An arginine in a target loop, faced by several acidic side chains of the starting binder, is the most distinctive residue of this site. The target is a response regulator receiver protein from Bacillota, possibly a single domain of it, and the binder is a nanobody. All structures and binding effects described here are computed predictions, and none has been measured.

Target sequence: MTKNIALCGIEEELVSTLEHCGEFRLLRFGDEPERRGDVKLAYFLRDGPPVAFAIVGYPGAKGLTACDYLRTQNRALPILWLCSRREFEPEAKRIGVTFYGTGPPNTEQTIQGILKTIHTRVSEGGTT

Starting nanobody: QVQLQESGGGLVQAGGSLRLSCAASGSIFSIYDMDWDRQAPGKQRELVATISSDGSTIYADSVKGRFTISRDNAKNTVYLQMNSLKPEDTAVYYCNAEAYVGRRWSDDYWGQGTQVTVSS

Folding the sequences together gives this model.
Amino acid sequence: MTKNIALCGIEEELVSTLEHCGEFRLLRFGDEPERRGDVKLAYFLRDGPPVAFAIVGYPGAKGLTACDYLRTQNRALPILWLCSRREFEPEAKRIGVTFYGTGPPNTEQTIQGILKTIHTRVSEGGTT
Amino acid sequence: QVQLQESGGGLVQAGGSLRLSCAASGSIFSIYDMDWDRQAPGKQRELVATISSDGSTIYADSVKGRFTISRDNAKNTVYLQMNSLKPEDTAVYYCNAEAYVGRRWSDDYWGQGTQVTVSS
């Protein structure tokens, strides 16, 4: 069965690249500038189909607050946070979020790192 | 574009208080998420506190209960109230701004830093 991966604040170009990798169903949150993707995802987690893994693409302070909010709403959800600022890595660890220090979002290295992380977390845990 | 200027640093005895200010120039300050970072000699820069454009805040564990971040969008200013200061709070404090606009994040904007020294 194809597992659902939530994308929160992920750029269209990166979404398109991930879709072409073809192993999972991508669910997008944060498409609307006036709405918080993390809030929409949190509501979806309550009422929607199971989500195996979430990727947060908001940088810096916005990314940390989104990840923290999602963690307070769902303690078990595996979350990967794409953030270019390593100053945030200790806080990501504290809230139980996998930190990935990015270069540009669509580099092959970044994409392979994302895919490896998804495969590891989806293969080992699934939903809790 | 945003330009940031920190102020309010100085020398204070342990147990004392300081208030840091970060004045921003720019027409759209209210959309920016703001944080304070610090860097002590010989250490990597670390996050101190964040305040999102919607007013949500997060604090590093080492400063929770002692520091308060706030913003005044009418004055284009973010503040860091630092109470019960300890010698380990000694560092250069930096203000940072960023935004997520049009599904893309802005460049990070940084101030030049303000020195805080806490004597025992």

Residues are numbered sequentially along each chain, not by an antibody scheme. The arginine is target R85, which initially forms salt bridges with binder D35, D37 and E98. Each variant is built on, and compared with, the best design so far, called the incumbent.

## Variant 1: Y100W

The Y100W variant is predicted to bind the target far better. In CDR3, binder Y100 lies against target G9, Y58 and K62 and hydrogen-bonds to the G9 backbone. Tryptophan gives up that bond but keeps those neighbours and reaches target E11, while binder R45 gains a salt bridge to target E87. The broader ring appears to be worth more than the hydroxyl. This variant becomes the incumbent.

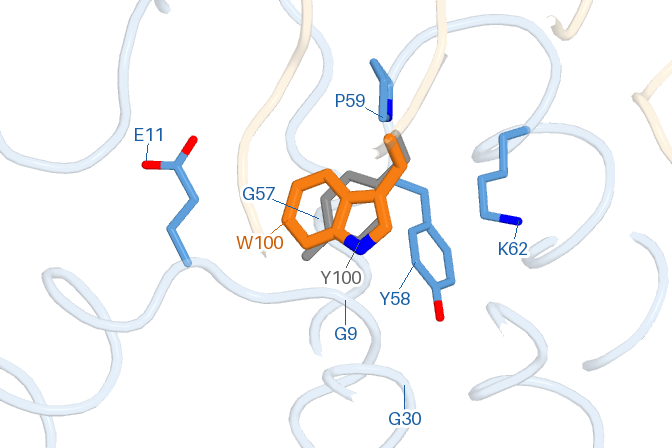
Y100W among target G9, E11, Y58 and K62, with the old side chain in gray, the new one in orange and target residues in blue. The close-ups each come from a single predicted structure, whose polar contacts are dashed; the text counts only contacts that most of the models share.

## Variant 2: T50S

For the T50S variant, expected binding is much weaker than the incumbent's. Binder T50, in CDR2, rests against target A61 and F88. Serine keeps the hydroxyl but lacks the methyl group, which plausibly fills space between these nonpolar residues. No reliable complex is predicted, and T50 stays.

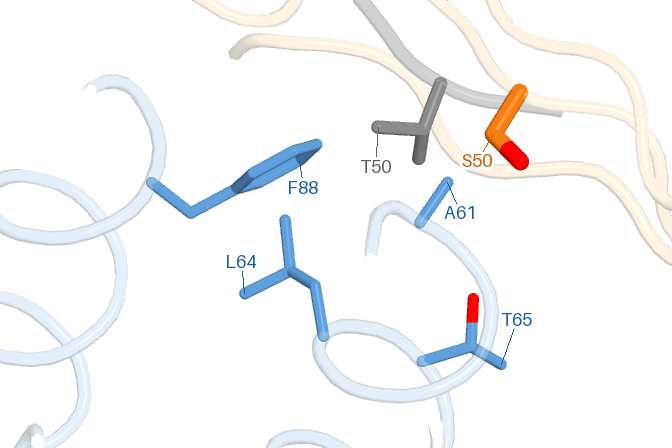
T50S with target A61, L64, T65 and F88.

## Variant 3: T50I/S53L/I58Y

As modelled, T50I/S53L/I58Y likely makes a poorer binder than the incumbent. Of these CDR2 positions, 50 keeps target A61 and trades F88 for L64 and T65, while 53 has no lasting contact either way. Binder Y58 keeps target L64 and D68, leaves T65 and hydrogen-bonds to E91. Contacts also change elsewhere: binder R45 loses its bridge to target E87, and binder W100 leaves target G9 while gaining E32. The bulkier residues may disturb the overall fit, and none is kept.

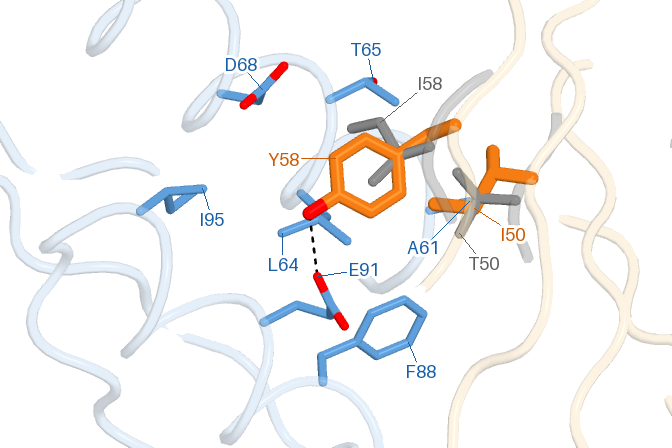
T50I/I58Y with target A61, L64, T65, D68, F88 and E91.

## Variant 4: Y59N/D108Q

If edited by Y59N/D108Q, the incumbent is predicted to bind about as strongly as before. Binder position 59, in CDR2, only grazes target E91 with either side chain. In CDR3, Q108 sits more closely against target R85 than the aspartate does, but binder R103 loses its salt bridge to target D31. These small changes may offset each other, and the incumbent stands.

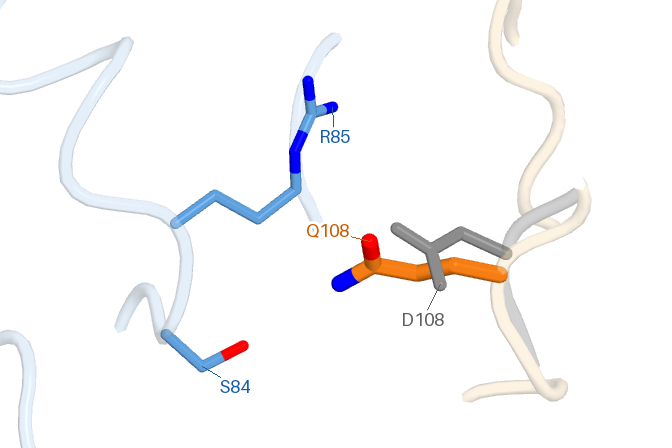
D108Q beside target S84 and R85.

## Variant 5: D33N

The D33N variant is predicted to bind far worse. Binder D33, in CDR1, lies against target K62, and with asparagine the binder cannot be placed with confidence. The two side chains are nearly the same size, so attraction between the carboxylate and the lysine is the likely loss, although the modelled contact is not a salt bridge. D33 stays.

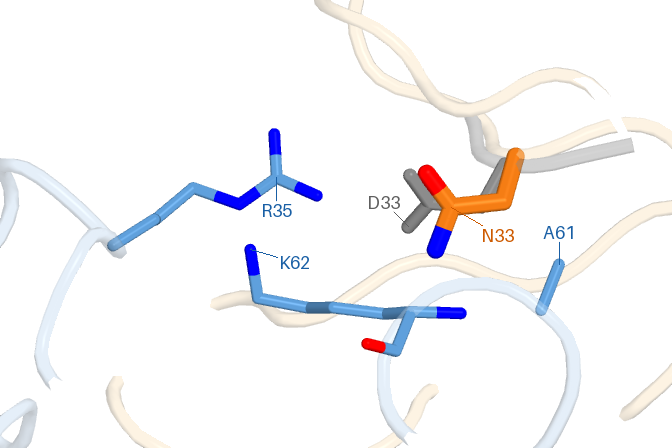
D33N overlaid on the earlier design's pose, near target R35, A61 and K62.

## Variant 6: S52T

For the S52T variant, expected binding is much weaker than the incumbent's. Binder S52, in CDR2, only brushes target T65, whereas threonine, with its extra methyl group, makes fuller contact. That apparent improvement does not explain the outcome. The edit is not adopted here.

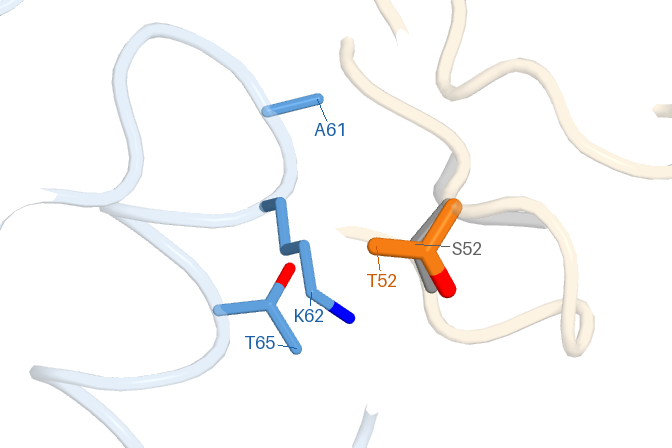
S52T with target A61, K62 and T65.

## Variant 7: S52G/I58L/R104L

As modelled, S52G/I58L/R104L likely makes a far poorer binder than the incumbent. Binder S52 and the CDR3 residue R104 make only glancing contact, with target T65 and E11 respectively, while binder I58 covers L64, T65 and D68 on a target helix. The variant yields no dependable pose. Altered branching at 58, a looser backbone at 52 and lost charge at 104 could each contribute, and all are discarded.

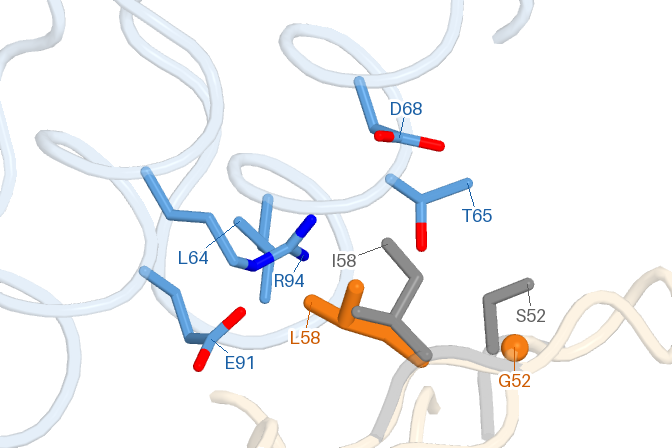
S52G/I58L overlaid on the earlier design's pose, with target L64, T65 and D68.

## Variant 8: D54G

If edited by D54G, the incumbent is predicted to bind much less strongly. Binder D54, in CDR2, forms a salt bridge with R36 in a target loop. Glycine makes no persistent contact, and the bridge from binder R103 to target D31 also disappears. The D54 charge pair appears to be an important anchor, and it is retained.

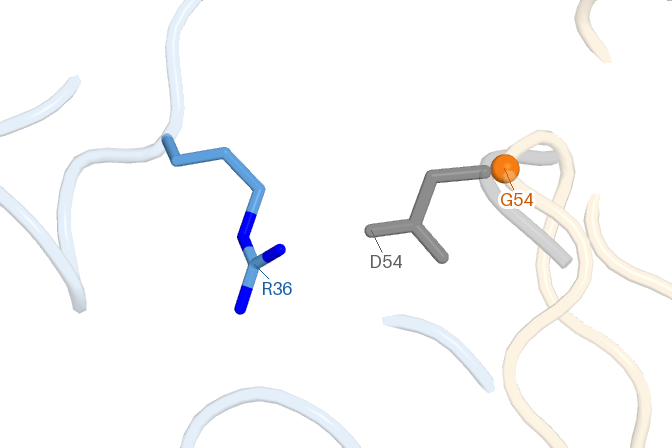
D54G beside target R36.

## Variant 9: D35V/S52T/D108Q

The D35V/S52T/D108Q variant is predicted to bind the target better. Binder position 35, in CDR1, exchanges a salt bridge with target R85 for nonpolar contact with F88. Binder T52 meets target A61 and T65, and Q108 only skims target R85. Binder R45 and N96 lose packing against target E87 and R85, respectively.

Valine may suit the phenyl ring while R85 has other acidic partners nearby. D35V is not tested alone, however, and the effect of S52T, so unfavorable by itself, seems to depend on context. All three edits enter the incumbent.

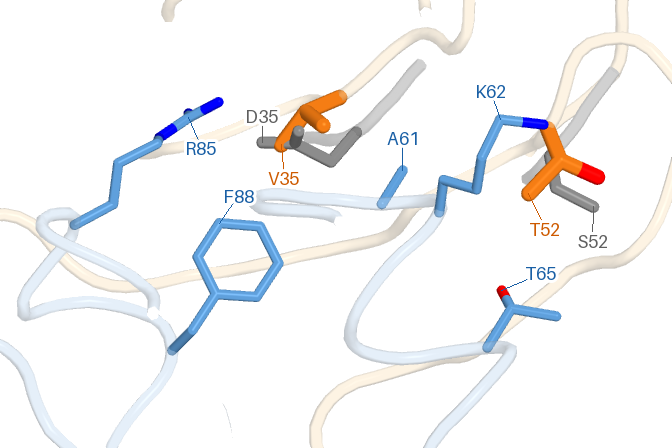
D35V/S52T with target A61, T65, R85 and F88.

## Variant 10: W100F/W105L

For the W100F/W105L variant, expected binding is much weaker than the incumbent's. Binder W100 spans target G9, I10, E11, Y58 and K62, while binder W105 lies on target P59 and hydrogen-bonds to the G57 backbone. Both CDR3 replacements are smaller and lack the indole NH, and no trustworthy complex emerges. Either could be responsible, and both tryptophans stay.

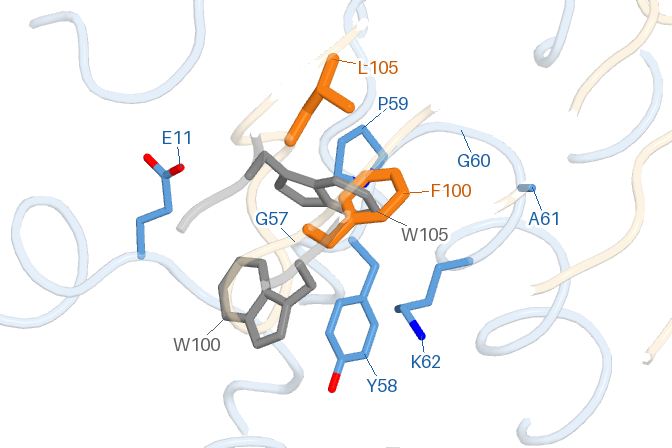
W100F/W105L overlaid on the earlier design's pose, with target E11, G57, Y58, P59 and K62.

## Variant 11: W100K

As modelled, W100K likely makes a far poorer binder than the incumbent. Lysine replaces the flat ring between the target's G9 loop and Y58 with a flexible, charged chain, and the binder's placement becomes uncertain. Lysine might pair with target E11, but it would also approach target K62, and the position seems to need aromatic surface. W100 stays.

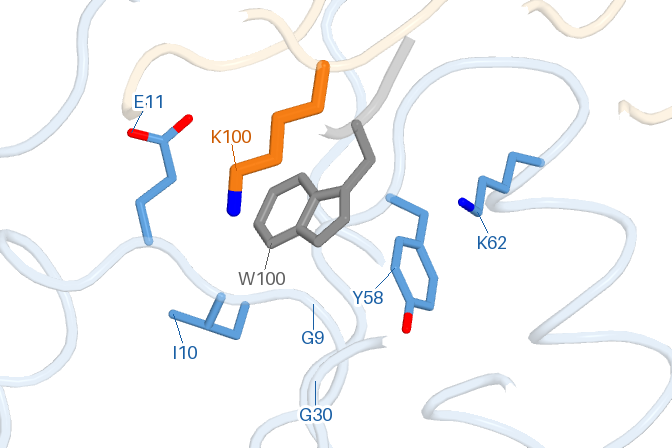
W100K among target G9, I10, E11, Y58 and K62.

## Variant 12: Y59N/G102R

If edited by Y59N/G102R, the incumbent is predicted to bind more strongly. The edited positions offer little explanation: binder N59 is only marginally in touch with target E91, and position 102 in CDR3 has no stable contact before or after. Elsewhere, binder W105 gains target C83, and binder R45 regains target E87 while nearing the like charge of R85. Losses include the bridge from binder E98 to target R85 and the contact of binder I58 with target T65. The benefit may be indirect, perhaps through CDR3 conformation. Both edits are carried forward.

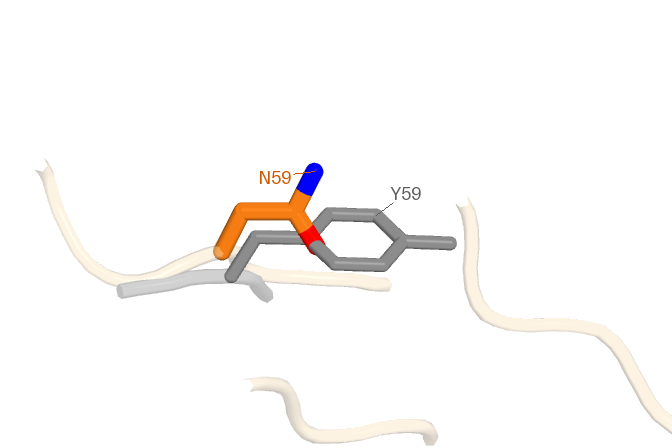
Y59N, with no target residue close enough to be drawn.

## Variant 13: W100F/R104I

The W100F/R104I variant is predicted to bind far worse. Binder F100 keeps target Y58, P59 and K62 but no longer reaches G9, I10 or E11. Binder R104 forms a salt bridge with target E13 in the incumbent, which isoleucine cannot replace. Binder W105 also loses its hydrogen bond to target G57 and its contact with C83, although binder E98 recovers its bridge to target R85. The smaller ring and lost charge may together loosen CDR3, and neither edit is kept.

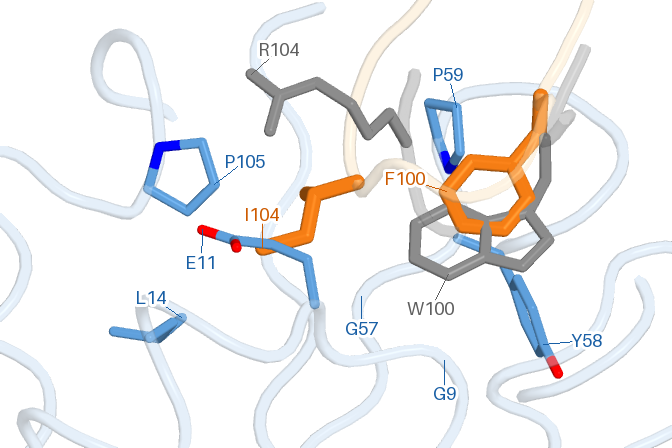
W100F/R104I with target G9, E11, Y58 and P59.

## Variant 14: T52M/I58T/R104L

For the T52M/I58T/R104L variant, expected binding is much weaker than the incumbent's. The edits put a long side chain where binder T52 meets target T65, a smaller polar one where binder I58 meets target L64 and D68, and a neutral one where binder R104 pairs with target E13. Without a credible pose, their effects cannot be separated. The incumbent is unchanged.

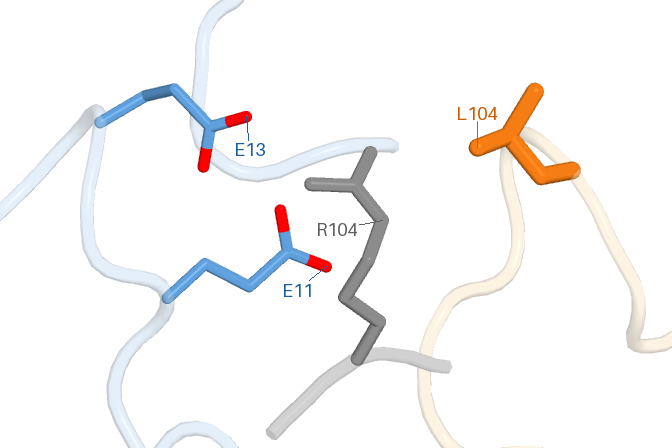
R104L overlaid on the earlier design's pose, near target E11 and E13.

## Variant 15: W105L/Q108D

As modelled, W105L/Q108D likely makes a far poorer binder than the incumbent. Binder W105 is by now surrounded by target P59, L82, C83, S84, G103, P104 and P105, and binder Q108 lies against target R85. Neither replacement holds a contact. The binder shifts, separating its D33 from target K62 and its D37 from target R85. Earlier incumbents tolerate aspartate at 108, so loss of the indole is the likelier cause. Both edits are dropped.

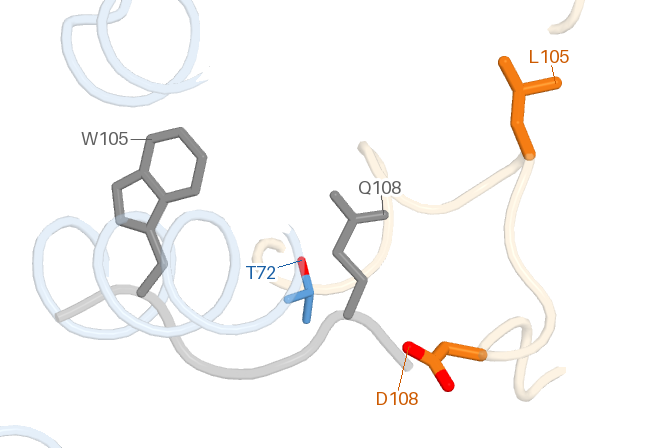
W105L/Q108D near target T72, with the old binder overlaid on the new pose.

## Variant 16: V35F/I58T/R104E

If edited by V35F/I58T/R104E, the incumbent is predicted to bind much less strongly. Phenylalanine could crowd target F88, which binder V35 already touches. Threonine at binder position 58 offers target L64 less nonpolar surface, and glutamate at 104 could repel target E13. No well-defined complex is obtained to test these inferences, and the incumbent stands.

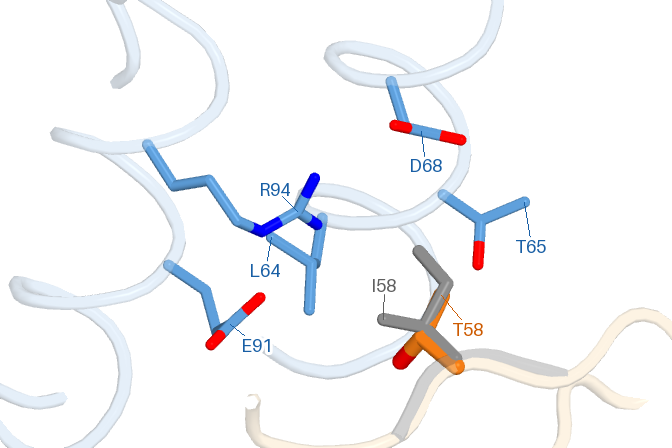
I58T overlaid on the earlier design's pose, with target L64, T65 and D68.

## Variant 17: I51F/D54W/W105Y

The I51F/D54W/W105Y variant is predicted to bind far worse. Binder I51, in CDR2, has only slight contact with target A61, but D54 bridges to target R36 and W105 fills the pocket by target P59. None of the new aromatics settles on the target. The pose moves, parting binder V35 from target F88 and binder T52 from target T65. Removing two apparent anchors together plausibly accounts for this, and the edits are not kept.

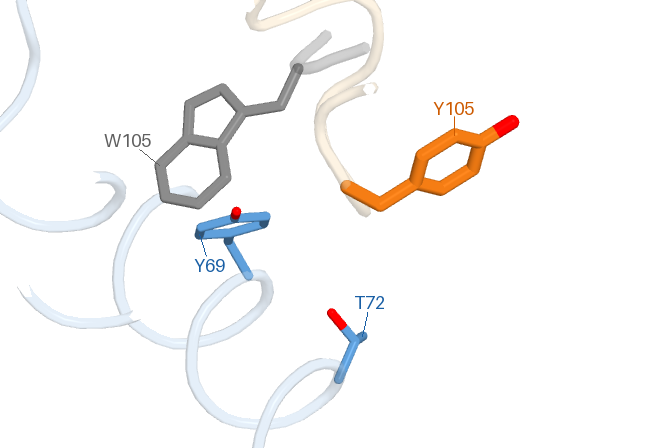
W105Y near target Y69 and T72, with the old binder overlaid on the new pose.

## What this target wants from a binder

The best design overall is variant 12, which carries D35V/S52T/Y59N/Y100W/G102R/D108Q. It is predicted to bind far better than the starting nanobody, with a confidently modelled interface.

Final nanobody: QVQLQESGGGLVQAGGSLRLSCAASGSIFSIYDMVWDRQAPGKQRELVATITSDGSTINADSVKGRFTISRDNAKNTVYLQMNSLKPEDTAVYYCNAEAWVRRRWSDQYWGQGTQVTVSS

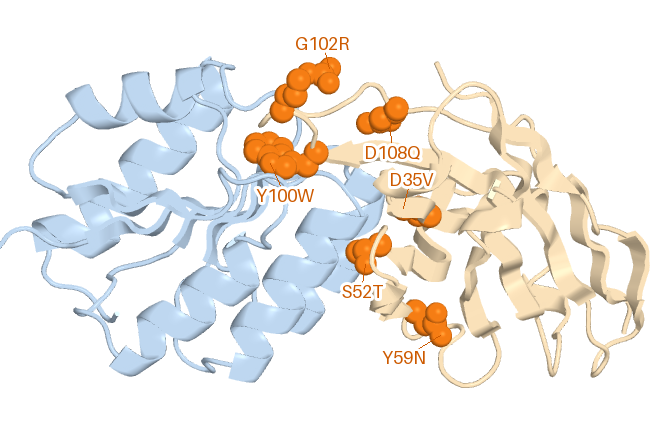
The final complex, with the target in pale blue, the binder in pale orange and side chains that differ from the start as orange spheres.

The predictions favor two tryptophans in CDR3. Binder W100 spans the target's G9–E11 loop, Y58 and K62, and is supported by single edits. Binder W105 fills the pocket around target P59, C83 and P105 and hydrogen-bonds to the G57 backbone, though it is only ever replaced alongside other edits.

Against the target helices, the predictions favor compact, branched side chains: binder T50 at target A61 and F88, binder I58 at target L64 and D68, and, as part of a combination, binder V35 and T52 at target F88 and T65.

Charge is favored at particular places, most clearly binder D33 beside target K62 and binder D54 opposite target R36. Binder D37, R45 and R104 pair with target R85, E87 and E13, respectively, although their separate contributions are untested. Target R85 does not appear to need every acidic partner it starts with.

The changes to avoid, according to the predictions, are smaller side chains at binder positions 50, 100 and 105, loss of the acid at 33 or 54, and S52T without its accompanying edits. Every combination that replaces binder I58 or R104 also fares worse.